The target was a cytochrome c oxidase subunit from Ochrophyta, or possibly one domain of it.

Target sequence: MSANLKTTPIDKRFPTTNQANHCWNRYNEWVMCMKKTEGDEDACKPMRQLAISICPDEWTAKWDEERDEGRFAGVKWSG

Starting nanobody: EVQLVESGGGLVQAGGSLRLSCVASGIAIEDQIMAWYRQPPGNERDWVATIAGILTSYADSVKGRFTVSRDNAKNTLYLQMNSLEPEDTATYYCWDLLIDIWGQGTLVTVSS

This is the structural model for those sequences.
């Protein structure tokens, strides 16, 4: 039996609590980077890539929309 | 007190190599999101490279020539600069995103 990294199928709608916290933190780190770099997407690419690799697509899409509408609960950035 | 101190700058001929160091104190860099920026004489600070976990990103002008890395045991961020060009002449700064602090900078001068 191989000693591979465990991969568990993840329902994008219902990730585990640890994964949800990890996802939320990585997304907010990306927003923080965008805020502090005044929107430098290339500088913040690693944080975006990390967030979308962990977070369900519908969560990042929802949070992107909330930021555009000024109702996102995390790090505030208007840009 | 949290501090970042860059070193390793100097005068180097075009085509040469240099490795910059950024030693952190007061914080462990292992989980930090860090970047290198540079400020050419008389110009604004430009982004060079970012490291977040194992992921890295580079400005187009330095891709393939510069490599960002870190040594957690030494609490040090590195920038390996190869195939240096006169246009790389600048003061190089390391930056920690979450704490939003900068080092004092280290000057790199690339002569033709």
């Amino acid at each position: 039996m191989s000693a591979n990294l465990k991969t568990t199928p993840i329902d994008k709608r219902f990730p585990t609590t640890n994964q949800a916290n990890h996802c939320w933190n990585r997304y907010n780190e990306w927003v923080m980077c965008m805020k502090k770099t005044e929107g430098d997407e290339d500088a913040c690419k690693p944080m975006r890539q990390l967030a979308i690799s962990i977070c369900p697509d519908e969560w990042t899409a929802k949070w992107d929309e909330e930021r555009d509408e000024g109702r996102f609960a995390g790090v505030k950035w208007s840009g | 007190e949290v501090q970042l101190v860059e070193s390793g700058g100097g005068l180097v001929q075009a085509g040469g190599s240099l490795r910059l160091s950024c030693v952190a104190s007061g914080i462990a860099i292992e989980d930090q999101i860090m970047a290198w920026y540079r400020q050419p004489p008389g110009n604004e600070r430009d982004w060079v490279a970012t490291i977040a976990g194992i992921l890295t990103s580079y400005a187009d002008s330095v891709k393939g020539r510069f490599t960002v890395s870190r040594d957690n045991a030494k609490n040090t961020l590195y920038l390996q600069m190869n195939s240096l060009e006169p246009e790389d002449t600048a003061t190089y700064y390391c930056w920690d995103l979450l704490i939003d602090i900068w080092g004092q900078g280290t000057l790199v001068t690339v002569s033709s």

The site was mostly helical, running from target E29 to T37 and from D42 to S53, with nonpolar C33, P46, M47 and L50 among charged and polar neighbours. Numbering is sequential along each chain and follows no antibody scheme. All structures and binding outcomes here were computed, not measured. Each trial edited the reference, meaning the best binder so far.

## Trial 1: position 52

The edit was A to V at position 52 in CDR2, where alanine rested against target M47. Predicted binding improved, and the variant became the reference. Valine reached target P46 as well, probably filling the nonpolar space more fully. At target K36, binder L97 gained a backbone hydrogen bond while binder D100 lost its salt bridge.

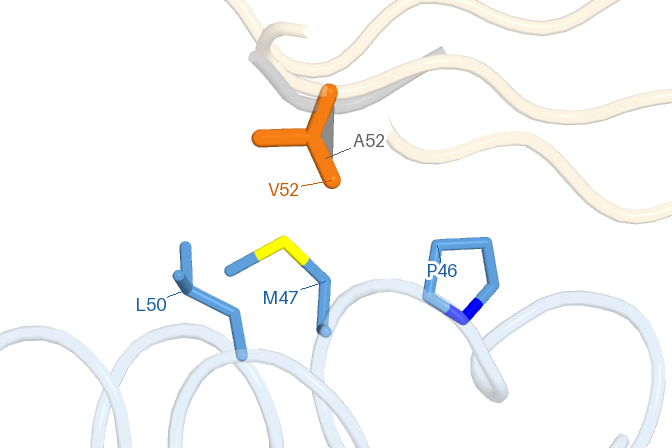
A to V at position 52, with the old side chain gray, the new one orange and target P46, M47 and L50 blue. Here and below, any dashes link polar atoms that lie close in one sampled model; the text counts only contacts that most of the models share.

## Trial 2: position 97

L to N at position 97 replaced a CDR3 leucine that touched target C33 and K36 and made that backbone hydrogen bond. The variant ranked far worse. It could not be placed reliably on the target, suggesting that a polar amide was no substitute for leucine's hydrophobic packing.

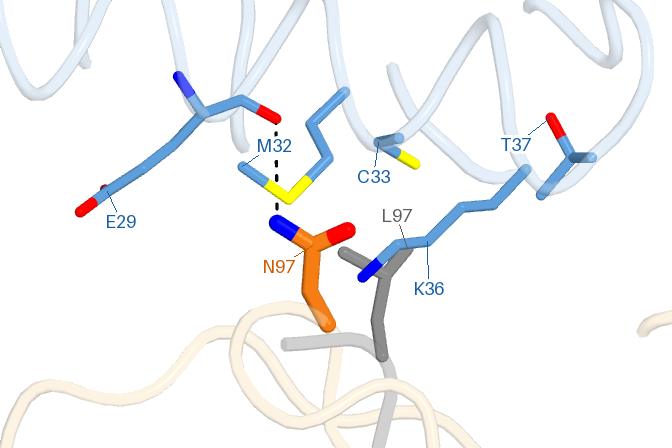
L to N at position 97, with target E29, M32, C33, K36 and T37.

## Trial 3: position 50

Binder T50 in CDR2 hydrogen-bonded to the backbone of target A43 and lay against P46. With T to K at position 50, predicted binding was greatly reduced. No dependable binding geometry emerged; lysine was probably too long for a spot so near the target backbone.

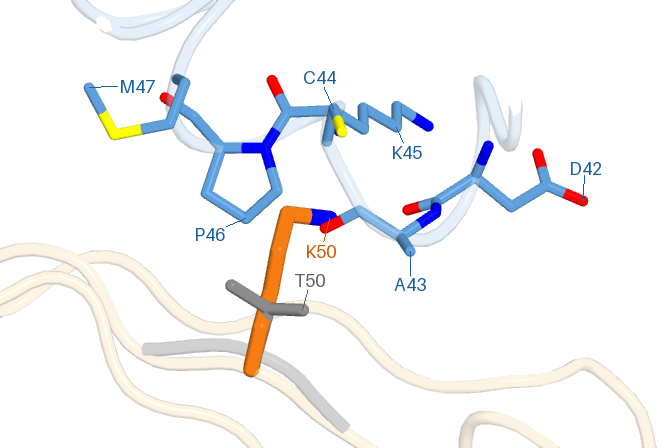
T to K at position 50, overlaid on the reference pose beside target D42 through M47.

## Trial 4: position 52

V to I at position 52 enlarged the side chain facing target P46 and M47. This made a far poorer predicted binder. Isoleucine kept both partners and binder D100 regained its salt bridge to target K36, so the contacts did not explain the drop. The extra carbon may have crowded a snug fit.

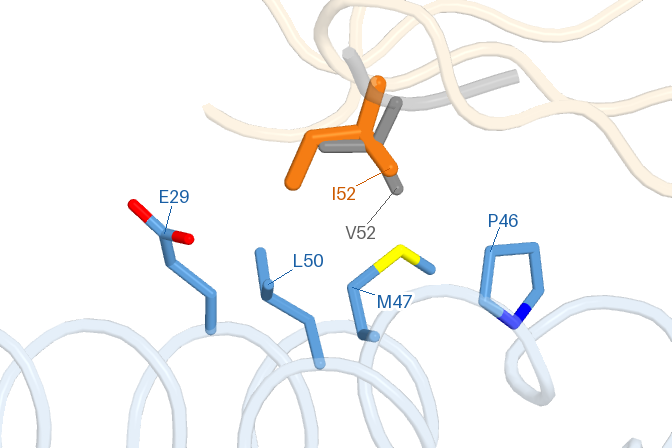
V to I at position 52, with target E29, P46, M47 and L50.

## Trial 5: positions 33 and 98

I to Y at position 33 in CDR1 came with L to W at position 98 in CDR3. Both old residues touched target E29, and the isoleucine also met M47. The pair ranked worse. Those contacts survived, with tyrosine adding a hydrogen bond to target E29 and tryptophan reaching M32. The bulkier rings may have fitted awkwardly, but neither was tested alone.

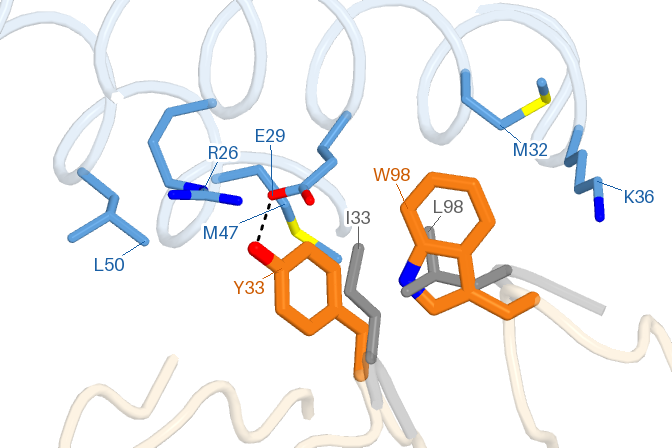
I to Y at position 33 and L to W at position 98, with target E29, M32 and M47.

## Trial 6: position 53

G to E at position 53 added a side chain where CDR2 had no steady target contact. The design ranked better and became the reference. Glutamate leaned on target L50 without forming a salt bridge, so the gain may have come from the carbon portion of its side chain.

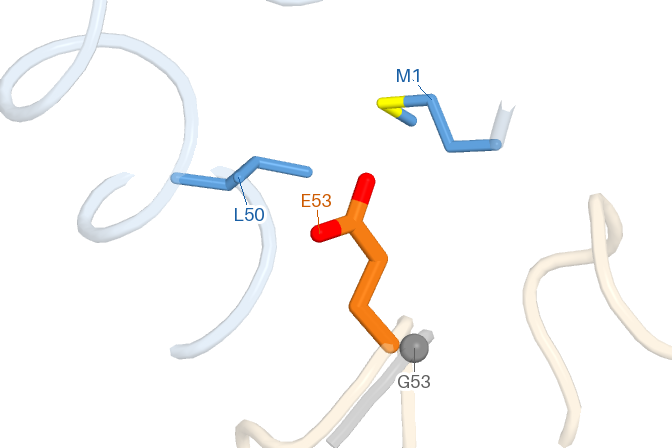
G to E at position 53, with target M1 and L50.

## Trial 7: positions 55 and 57

CDR2 received L to F at position 55 and S to G at position 57. Leucine had covered target P46, Q49 and L50, while serine touched P46 and hydrogen-bonded to the D42 backbone. Predicted binding improved, and both edits were carried forward. Phenylalanine kept leucine's partners; glycine lost the hydrogen bond and only grazed P46. A broader ring, extra room beside it, or both could have helped.

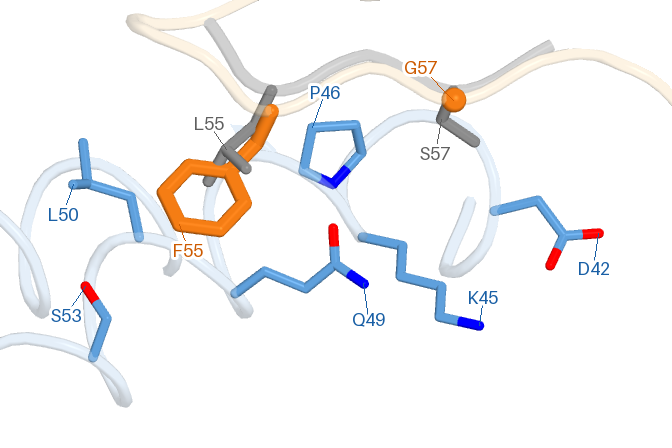
L to F at position 55 and S to G at position 57, with target D42, P46, Q49 and L50.

## Trial 8: position 52

V to A at position 52 restored the starting residue where valine met target P46 and M47. Predicted binding was sharply reduced. Alanine still touched both, and the salt bridge from binder D100 to target K36 returned. The contacts gave no clear cause, though alanine presumably filled the space less well.

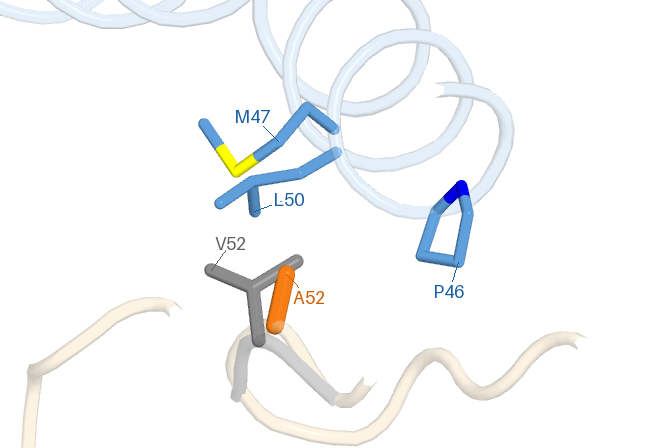
V to A at position 52, with target P46, M47 and L50.

## Trial 9: positions 95 and 97

W to Q at position 95 and L to Q at position 97 altered CDR3, where tryptophan lay on target K36 and T37, and leucine on C33 and K36. The result ranked far worse. The complex had no well-defined arrangement, plausibly because two hydrophobic surfaces had been removed together.

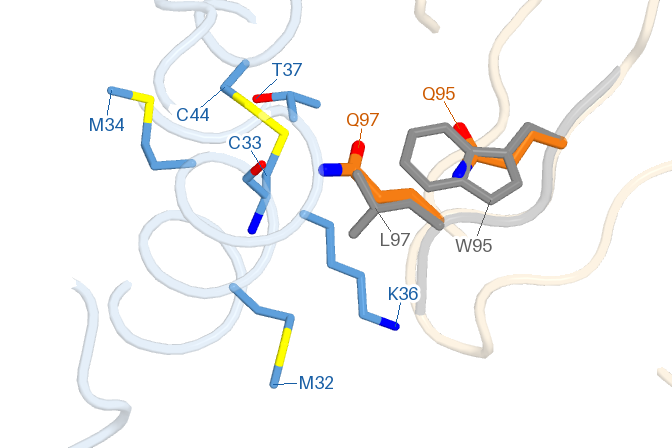
W to Q at position 95 and L to Q at position 97, overlaid on the reference pose beside target C33, K36 and T37.

## Trial 10: position 55

F to Y at position 55 put a hydroxyl on the ring covering target P46, Q49 and L50. Predicted binding was essentially unchanged, and the reference kept phenylalanine. Tyrosine preserved the packing and hydrogen-bonded to target S53, a bond that may only have repaid the cost of taking the hydroxyl out of water.

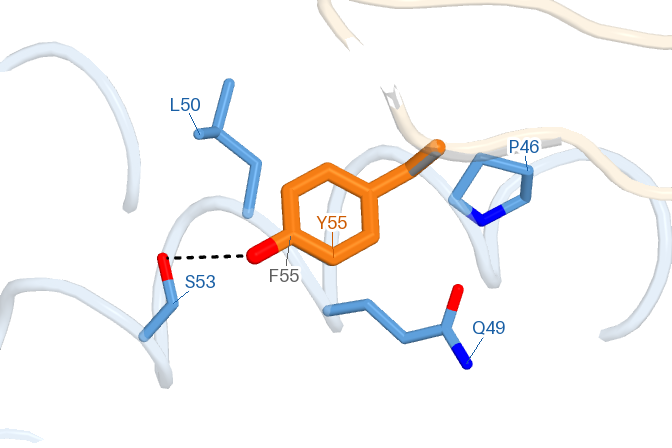
F to Y at position 55, with target P46, Q49, L50 and S53.

## Trial 11: positions 55 and 57

F to M at position 55 replaced the ring on target P46, Q49 and L50, and G to I at position 57 replaced the glycine skimming P46. The variant was a far poorer predicted binder, and its placement was uncertain. Either losing the ring or crowding from isoleucine could have been responsible.

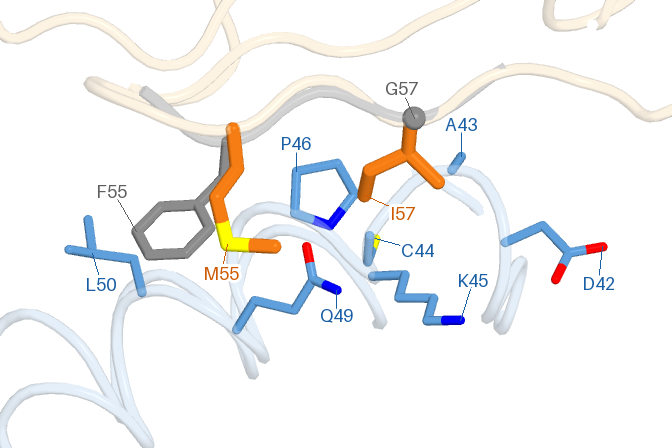
F to M at position 55 and G to I at position 57, overlaid on the reference pose beside target D42, P46, Q49 and L50.

## Trial 12: position 33

Binder I33 contacted target M47 in the reference. After I to T at position 33, the design ranked worse. Threonine still touched M47, and binder D100 gained packing and a salt bridge with target K36. A smaller, polar side chain was perhaps a weaker match for methionine.

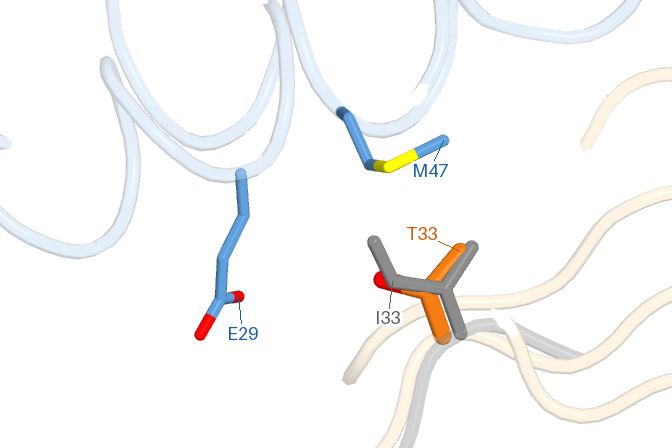
I to T at position 33, with target E29 and M47.

## Trial 13: position 52

V to T at position 52 exchanged a methyl for a hydroxyl against target P46 and M47. Predicted binding was much reduced. Threonine kept both contacts, but the binder shifted: its I33 reached target E29, its E53 left target L50, and its L97 stopped packing against target K36. Since threonine and valine are similar in shape, polarity was the likely cause.

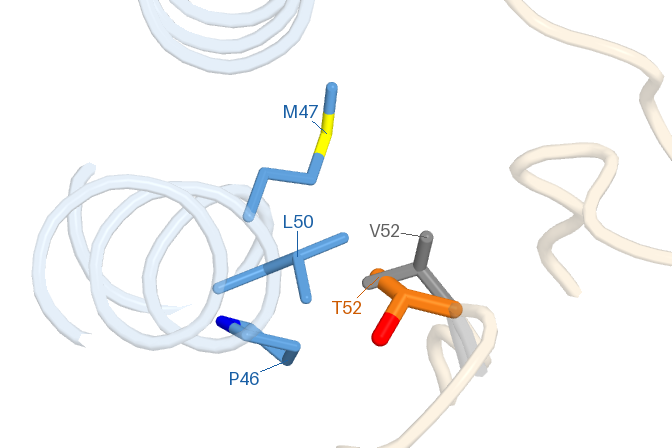
V to T at position 52, with target P46, M47 and L50.

## Trial 14: position 97

L to S at position 97 shortened the side chain lying against target C33 and K36. The design ranked far worse. As with asparagine, no reliable complex was predicted, again pointing to a need for nonpolar bulk here.

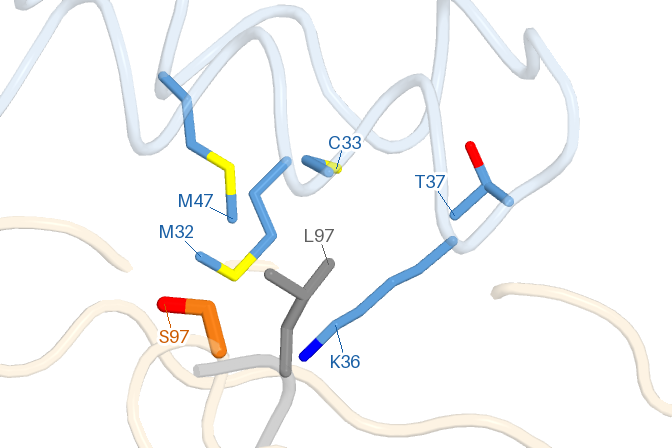
L to S at position 97, with target M32, C33, K36, T37 and M47.

## Trial 15: positions 50 and 55

T to I at position 50 was paired with F to S at position 55. Threonine had bonded to the target A43 backbone and touched P46; phenylalanine had covered P46, Q49 and L50. A far poorer predicted binder resulted, with its orientation unresolved. Loss of the hydrogen bond, the ring or both may have undermined CDR2's hold.

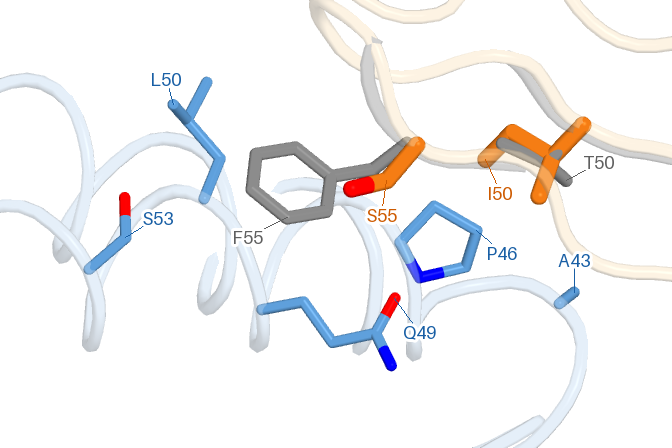
T to I at position 50 and F to S at position 55, overlaid on the reference pose beside target A43, P46, Q49 and L50.

## Trial 16: positions 97 and 100

The CDR3 edits were L to F at position 97, which touched target C33 and K36, and D to Q at position 100, which only brushed K36. Predicted binding was heavily reduced, and no trustworthy placement was found. Phenylalanine may have been too bulky, although its effect could not be separated from glutamine's.

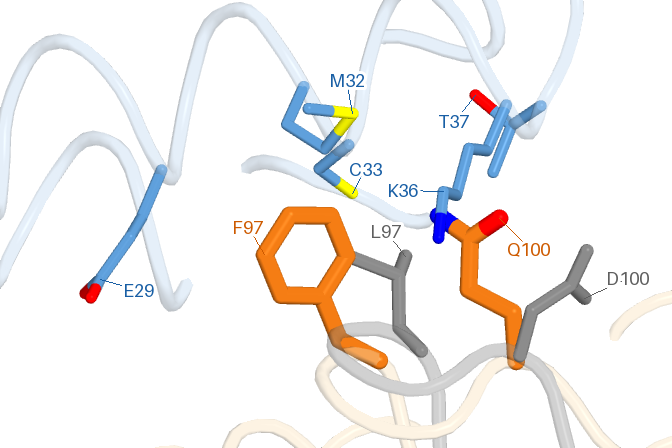
L to F at position 97 and D to Q at position 100, with target E29, M32, C33, K36 and T37.

## The overall best design

The design from trial 7 ranked best, and far better than the start. It carried A to V at position 52, G to E at position 53, L to F at position 55 and S to G at position 57, all in CDR2. Its interface was predicted with confidence.

Final sequence: EVQLVESGGGLVQAGGSLRLSCVASGIAIEDQIMAWYRQPPGNERDWVATIVEIFTGYADSVKGRFTVSRDNAKNTLYLQMNSLEPEDTATYYCWDLLIDIWGQGTLVTVSS

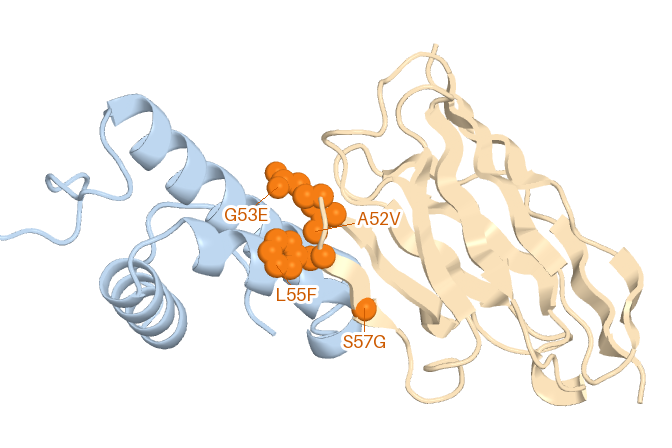
The final complex, with the target pale blue, the binder pale orange and side chains that differ from the start as orange spheres.

## What the predictions favored

The predictions favored close nonpolar packing of CDR2 over target P46, M47 and L50. Binder position 52 was exacting, with valine far ahead of smaller alanine, larger isoleucine and polar threonine. Glutamate beat glycine at 53, and either phenylalanine or tyrosine served at 55 alongside G57. Binder T50 supplied a hydrogen bond to the target A43 backbone, and both variants that replaced it ranked far worse.

Elsewhere, they favored keeping binder L97 on target C33 and K36, and binder I33 on target M47. Binder W95 covered target K36 and T37, and binder L98 met target E29 and K36, but neither was edited alone. Framework W47, against target D42 and A43, went untested.

The edits to avoid were polar replacements at binder positions 33, 52 and 97, and a long charged side chain at 50. Extra polar contacts were a poor guide: the hydrogen bond to target S53 brought no predicted gain, and the salt bridge to target K36 reappeared only in designs that ranked worse.